Interviewer: The target is a PadR-family transcriptional regulator from Bacillota: MKSNPLTESTFYILLALASEPLHGYGIIKKVELLSENTIILAAGTLYGALENLKKSHLVDQMLIQDNSRRKVYQITDTGLEVLSHDYLRMKKLCLIAESILKKGEK

The starting binder is a nanobody, numbered sequentially: QVQLVESGGGLVQAGGSLRLSCAASGRTSSYYAMGWFRQAPGKEREIVGAISGNGDTTYYADSVRGRVTISRDYAQNTVYLQMNSLKPEDTAVYYCAAGLGLKIPTIVNEDYVRYWGQGTQVTVSS

Modelled complex:
């Protein structure tokens, strides 16, 4: 399945969920941590993005049987493939740019 | 989508060694944190050991620490559990498991296991 490049916020949301299932607040905090506080998600923005990701089958909701019985989001197999593909795309771009932008070795 | 198939179980004498294998299938199986659980008769299933998706971290339960080693072979898409100095209390059905994500915390609690194998019996005779 081919996909368009992910937006920066979507990339971080999927990356956070690849590490572990999280509820909404946990996603916000994990994205802040991963982005070194350059991406701060408002709740409305997050839940809108999560709804779109659910419709695209990249994340699912599940009920965790713990003390809180909280709903959490988890990345799907398809979501992990999309995330990995976008990671590889960016890695290739960096390698290509290096051959042109790097003027010589130190 | 991911299938896990264990092999290598059987009967072994106390003090012996056994290597369990878990062959994984599916395009995303190599990304998940993987682990081994066991369930002895009359007991709850418990984690034995786990390895992160990229293989950089491992976890071992205290009951087996120093006697087991978990490793991954990405070319064969297989996870191994090497068990040494086996004791009768190691007798159990051993299950391969894949977590909900790539990090150790997503596998050590069985509620976070996304895929299970069918299990393989290990019997340690005295």
């Amino acid at each position: 399945m081919k996909s368009n490049p992910l937006t920066e916020s979507t990339f971080y949301i999927l990356l956070a969920l690849a590490s572990e299932p999280l509820h909404g607040y946990g996603i916000i905090k994990k994205v802040e941590l991963l982005s070194e506080n350059t991406i701060i998600l408002a709740a409305g923005t997050l839940y809108g993005a999560l709804e779109n990701l659910k419709k695209s089958h990249l994340v699912d909701q599940m009920l965790i049987q713990d003390n809180s019985r909280r709903k959490v989001y988890q990345i799907t197999d398809t979501g992990l493939e999309v995330l990995s593909h976008d990671y590889l795309r960016m890695k290739k771009l960096c390698l290509i740019a290096e051959s042109i932008l790097k003027k010589g070795e130190k | 989508q991911v299938q896990l198939v264990e092999s290598g179980g059987g009967l072994v004498q106390a003090g012996g060694s056994l290597r369990l294998s878990c062959a994984a299938s599916g395009r995303t199986s190599s990304y998940y944190a993987m682990g081994w659980f066991r369930q002895a008769p009359g007991k709850e299933r418990e984690i034995v050991g786990a390895i992160s998706g990229n293989g950089d971290t491992t976890y071992y339960a205290d009951s087996v620490r120093g006697r087991v080693t978990i490793s991954r072979d990405y070319a064969q898409n297989t996870v191994y559990l090497q068990m040494n100095s086996l004791k009768p209390e190691d007798t159990a059905v051993y299950y391969c498991a894949a977590g909900l994500g790539l990090k150790i915390p997503t596998i050590v609690n069985e509620d976070y296991v996304r895929y299970w194998g069918q299990g393989t019996q290990v019997t340690v005779s005295s």

Where does it sit?

Designer: CDR1 lies against the target's helical D77, L80, E81 and S84. CDR3 meets A18 through P21, M62, I64, I75 and D77. All structures and effects on binding here are computed, not measured.

Interviewer: Take L100→G, L102→A and I107→L together, in CDR3. L100 rests on target P21 and M62, L102 touches A18 and L80 and bonds to A18's backbone, and I107 has no lasting contact.

Designer: Predicted affinity rises, making this the parent sequence. G100 grazes L17 and P21, and L107 stays uninvolved. Binder A102 forms backbone hydrogen bonds with A18 and S19, K103 adds one with S19, and Y112 reaches P21. Smaller side chains may let the backbones approach, though no mutation can be credited alone.

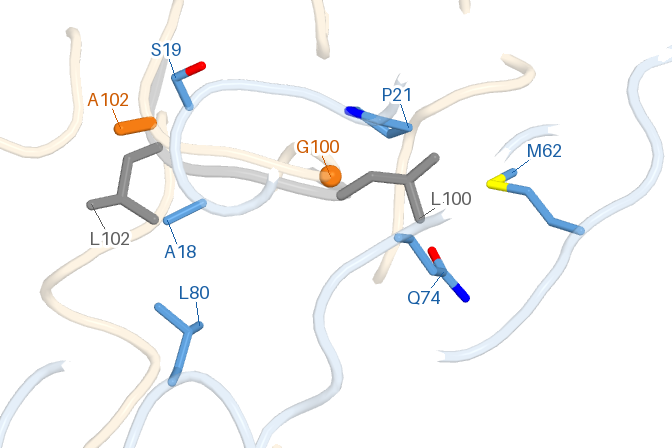
L102→A and L100→G near target A18, S19, P21 and M62, with old side chains gray, new ones orange and target residues blue. Throughout, dashed lines are the polar contacts of just the one model drawn; a bond that most other predictions lack is treated as absent in the text.

Interviewer: What about T28→A in CDR1? The threonine hydrogen-bonds to target D77 and lies against D77, L80 and E81.

Designer: Predicted affinity holds about steady, so the parent stays. Alanine touches only D77, suggesting threonine's other contacts add little overall.

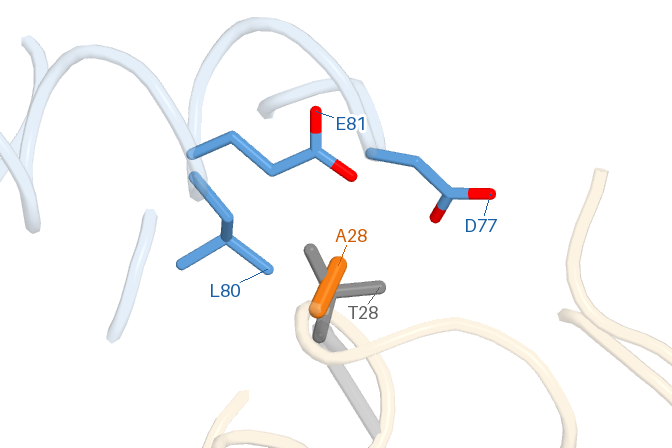
T28→A beside target D77, L80 and E81.

Interviewer: In CDR3, Y115 also hydrogen-bonds to target D77. And Y115→W?

Designer: Predicted affinity falls sharply, and no reliable placement emerges. The larger ring may not fit with its donor facing D77.

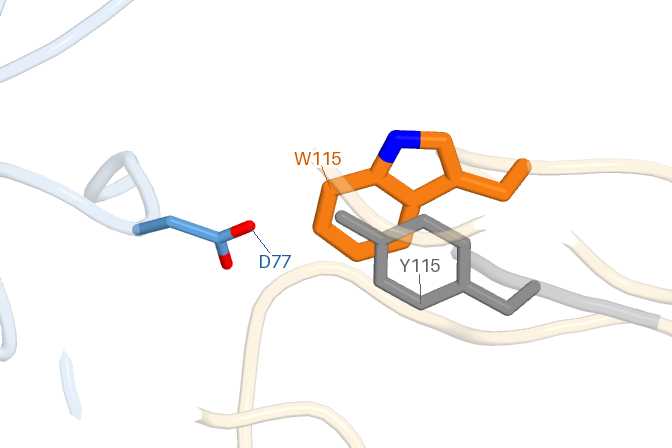
Y115→W beside target D77.

Interviewer: Binder A102 pairs with the backbone of target A18 and S19. What does A102→S do?

Designer: The modelled interaction is about as strong, and the parent stands. Both bonds survive, presumably because serine is also small. Elsewhere, binder R27 loses a salt bridge to E81.

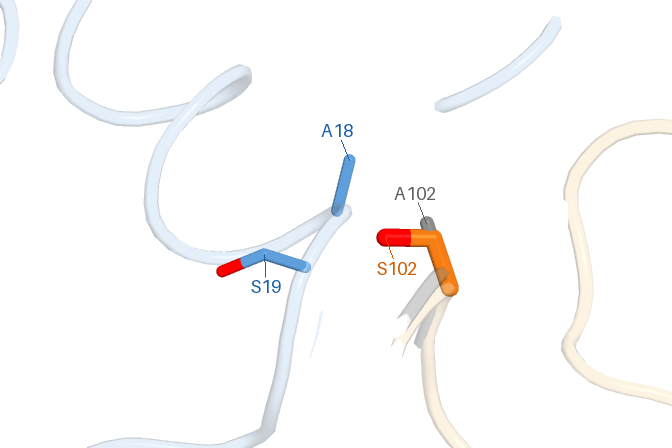
A102→S beside target A18 and S19.

Interviewer: Suppose we combine R27→Q, A102→F and T106→N. That covers the CDR1 bridge to target E81, the backbone pairing, and T106's CDR3 contact with E20.

Designer: Predicted affinity decreases, with the docking left uncertain. Phenylalanine might crowd the paired backbones, but any of the mutations could be responsible.

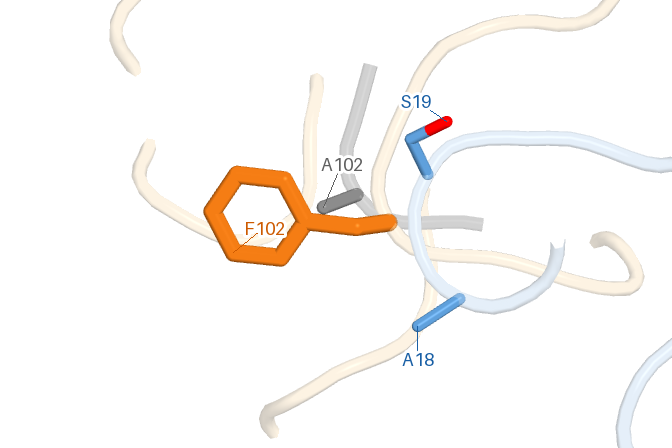
A102→F beside target A18 and S19.

Interviewer: Y115→F removes the hydroxyl that bonds to target D77. What follows?

Designer: It is predicted to destabilize the complex severely, leaving no trustworthy pose. Since the ring remains, the hydrogen bond looks important.

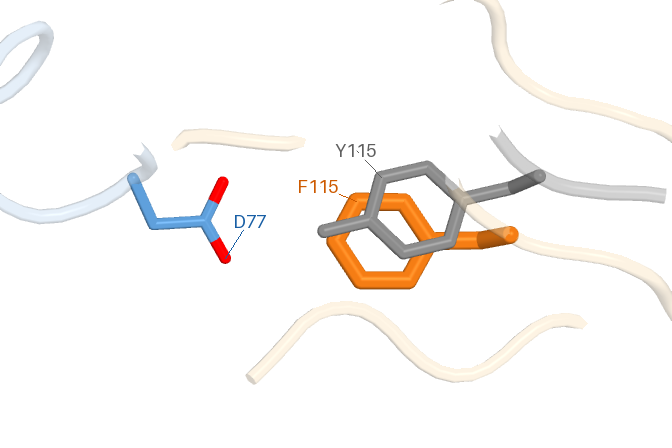
Y115→F beside target D77.

Interviewer: CDR1's Y31 covers target L80 and S84 and hydrogen-bonds to S84. How does Y31→S fare?

Designer: The modelled interaction gets weaker. Serine still touches L80 but loses S84, probably lacking the reach to span that helix face.

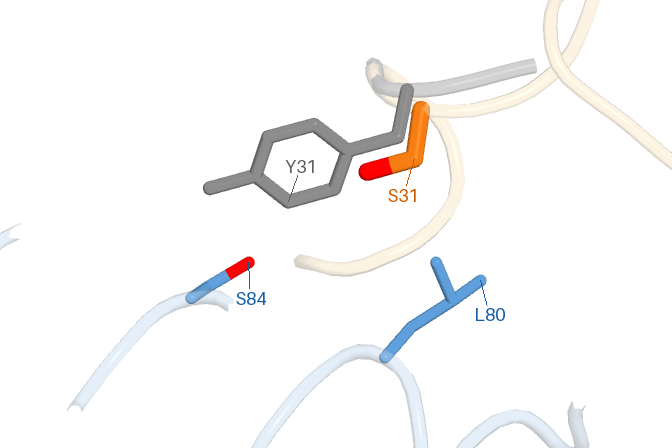
Y31→S beside target L80 and S84.

Interviewer: What of R114→Y in CDR3? Arginine bonds to target I75's backbone and forms a salt bridge with D77.

Designer: Predicted affinity falls steeply, and the binder has no dependable position. A rigid, neutral ring probably cannot replace a flexible positive group on this acidic surface.

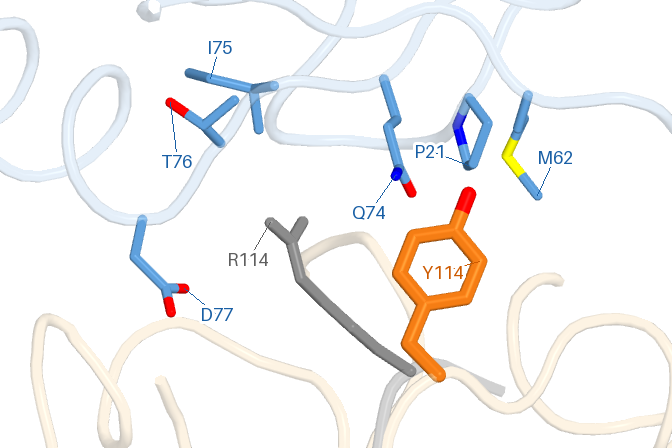
R114→Y, overlaid on the parent pose, near target Q74, I75 and D77.

Interviewer: CDR3's Y112 lies across target P21, M62 and I64. And Y112→P?

Designer: Predicted affinity decreases, without a convincing pose. Proline likely covers less of this hydrophobic patch and may distort the loop.

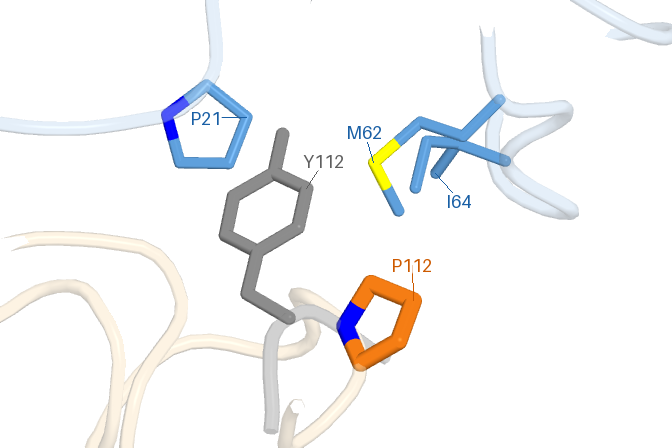
Y112→P, overlaid on the parent pose, near target P21, M62 and I64.

Interviewer: R27→S removes the binder's bridge to target E81. Does that matter?

Designer: Predicted affinity is essentially unchanged, so the parent remains. Serine only brushes E81, and the bridge appears dispensable.

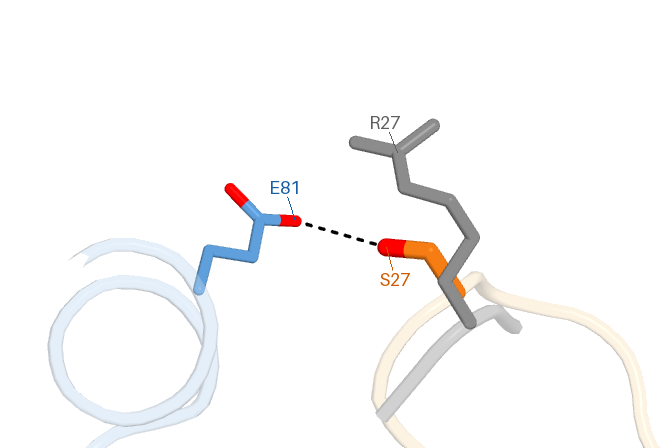
R27→S beside target E81.

Interviewer: P105, in CDR3, makes no consistent target contact. What happens with P105→S?

Designer: The modelled interaction gets stronger, and this variant becomes the parent. Serine merely skims target E20, but binder K103 now rests against E20 and forms a salt bridge, while T28 loses its D77 hydrogen bond. Removing proline may free the loop to position the lysine.

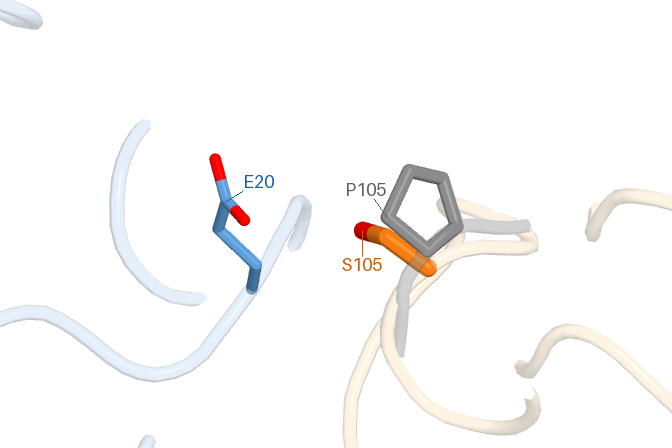
P105→S beside target E20.

Interviewer: CDR1's Y32 hydrogen-bonds to target D77 and leans on L80. How about Y32→R?

Designer: Predicted affinity increases, and the mutation joins the parent. Arginine keeps L80 and forms a salt bridge with D77. Binder R114 leaves D77 and I75 to bridge to D60 and lie against Q74. T28 regains its D77 bond, while Y31 loses its packing on L80. The gain plausibly comes from each arginine having its own acidic partner.

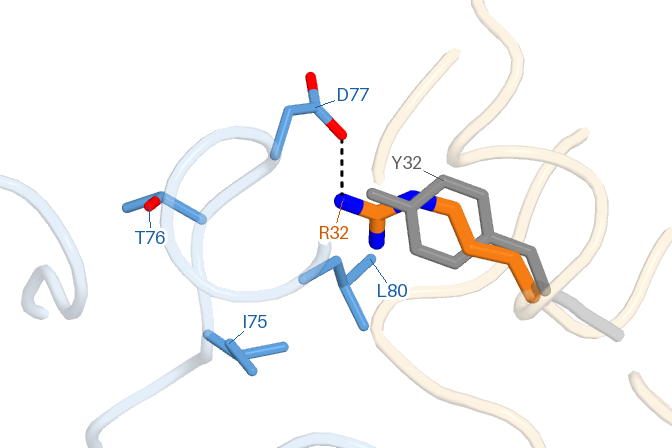
Y32→R near target I75, D77 and L80.

Interviewer: Consider G101→D, S105→A and Y115→M together in CDR3. G101 lightly contacts target A18, S19 and E20, S105 skims E20, and Y115 bonds to and rests on D77.

Designer: This is predicted to destabilize the complex greatly, and no credible pose results. Aspartate could repel E20, and methionine cannot make tyrosine's hydrogen bond, but their effects cannot be separated.

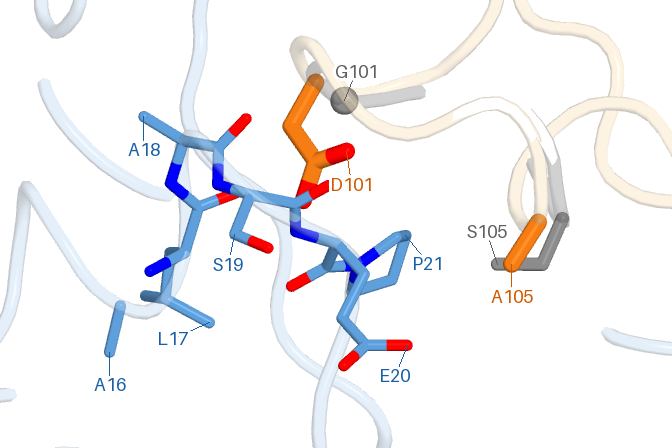
G101→D and S105→A, overlaid on the parent pose, near target A18, S19 and E20.

Interviewer: What does T28→A do in this parent? Threonine again bonds to target D77 and touches D77, L80 and E81.

Designer: Here predicted affinity rises, and alanine is carried forward. It nestles against D77 and L80. With binder R32 now pairing with D77, a smaller neighbor may fit better, though the contacts don't clearly explain why this mutation was neutral earlier.

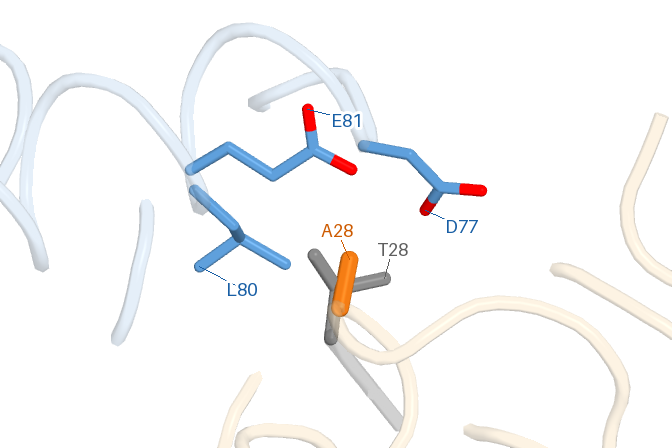
T28→A beside target D77, L80 and E81.

Interviewer: Binder S105 only skims target E20. And S105→F?

Designer: Predicted affinity falls. Phenylalanine skims E20 too, so the contacts offer no explanation. Perhaps the loop prefers something small and polar here.

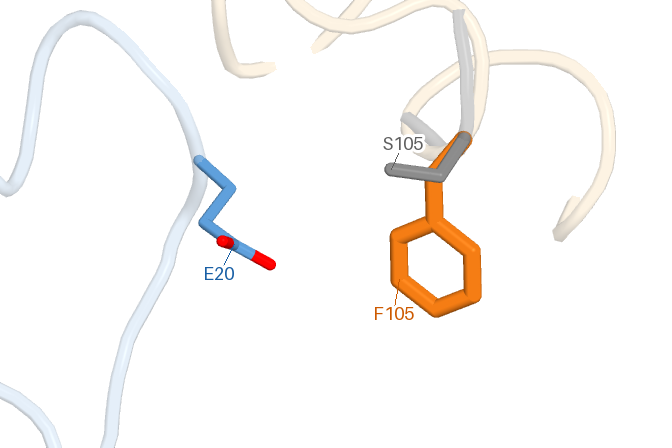
S105→F beside target E20.

Interviewer: What about Y115→H, replacing the tyrosine that bonds to and rests on target D77?

Designer: The modelled interaction is about equally strong, so tyrosine stays. Histidine keeps both contacts, binder V2 reaches D77, and K103 stops packing against S19. A modestly sized ring with a donor seems sufficient, which fits the losses with phenylalanine and bulky tryptophan.

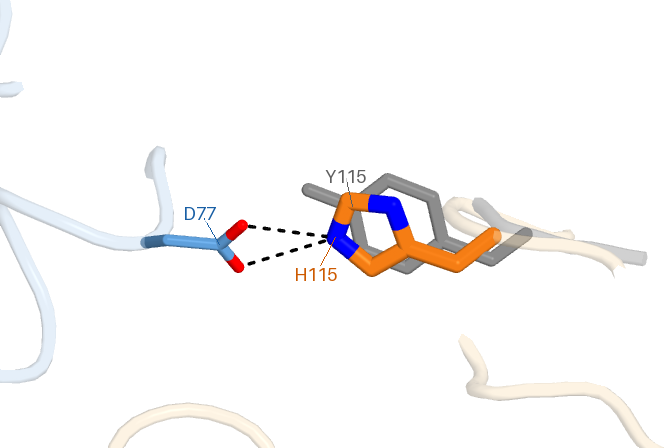
Y115→H beside target D77.

Interviewer: Which design comes out best overall?

Designer: The one carrying T28→A, Y32→R, L100→G, L102→A, P105→S and I107→L. Its interface is modelled with confidence, and its predicted affinity is far above the starting binder's.

Its sequence is: QVQLVESGGGLVQAGGSLRLSCAASGRASSYRAMGWFRQAPGKEREIVGAISGNGDTTYYADSVRGRVTISRDYAQNTVYLQMNSLKPEDTAVYYCAAGGGAKISTLVNEDYVRYWGQGTQVTVSS

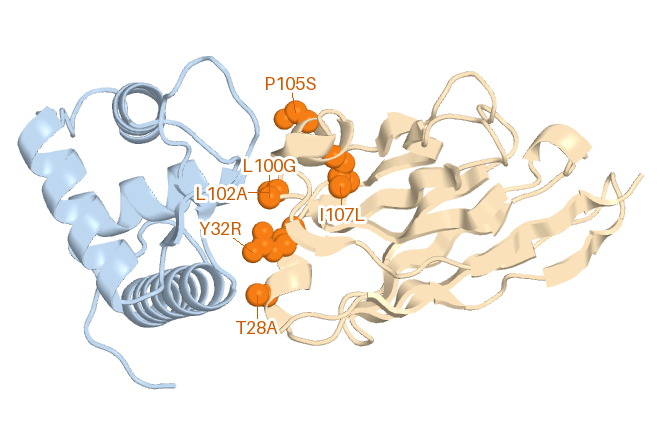
The whole final complex, with the target pale blue, the binder pale orange and side chains that differ from the start as orange spheres.

Interviewer: So what does this target want from a binder?

Designer: The predictions favor positive side chains facing its acidic residues: binder R32 at D77, R114 at D60 and K103 at E20. Target D77 also wants a hydrogen bond from tyrosine or histidine at binder position 115. Tyrosines at 31 and 112 cover the L80 and S84 helix face and the P21, M62 and I64 patch.

Small residues suit the rest: alanine at 28 alongside R32, serine at 105, and alanine or serine at 102, whose backbone pairs with target A18 and S19. Glycine at 100 is supported only in combination, and arginine at 27 seems optional.

The predictions argue against phenylalanine or tryptophan at 115, tyrosine at 114, proline at 112, serine at 31, and proline or phenylalanine at 105.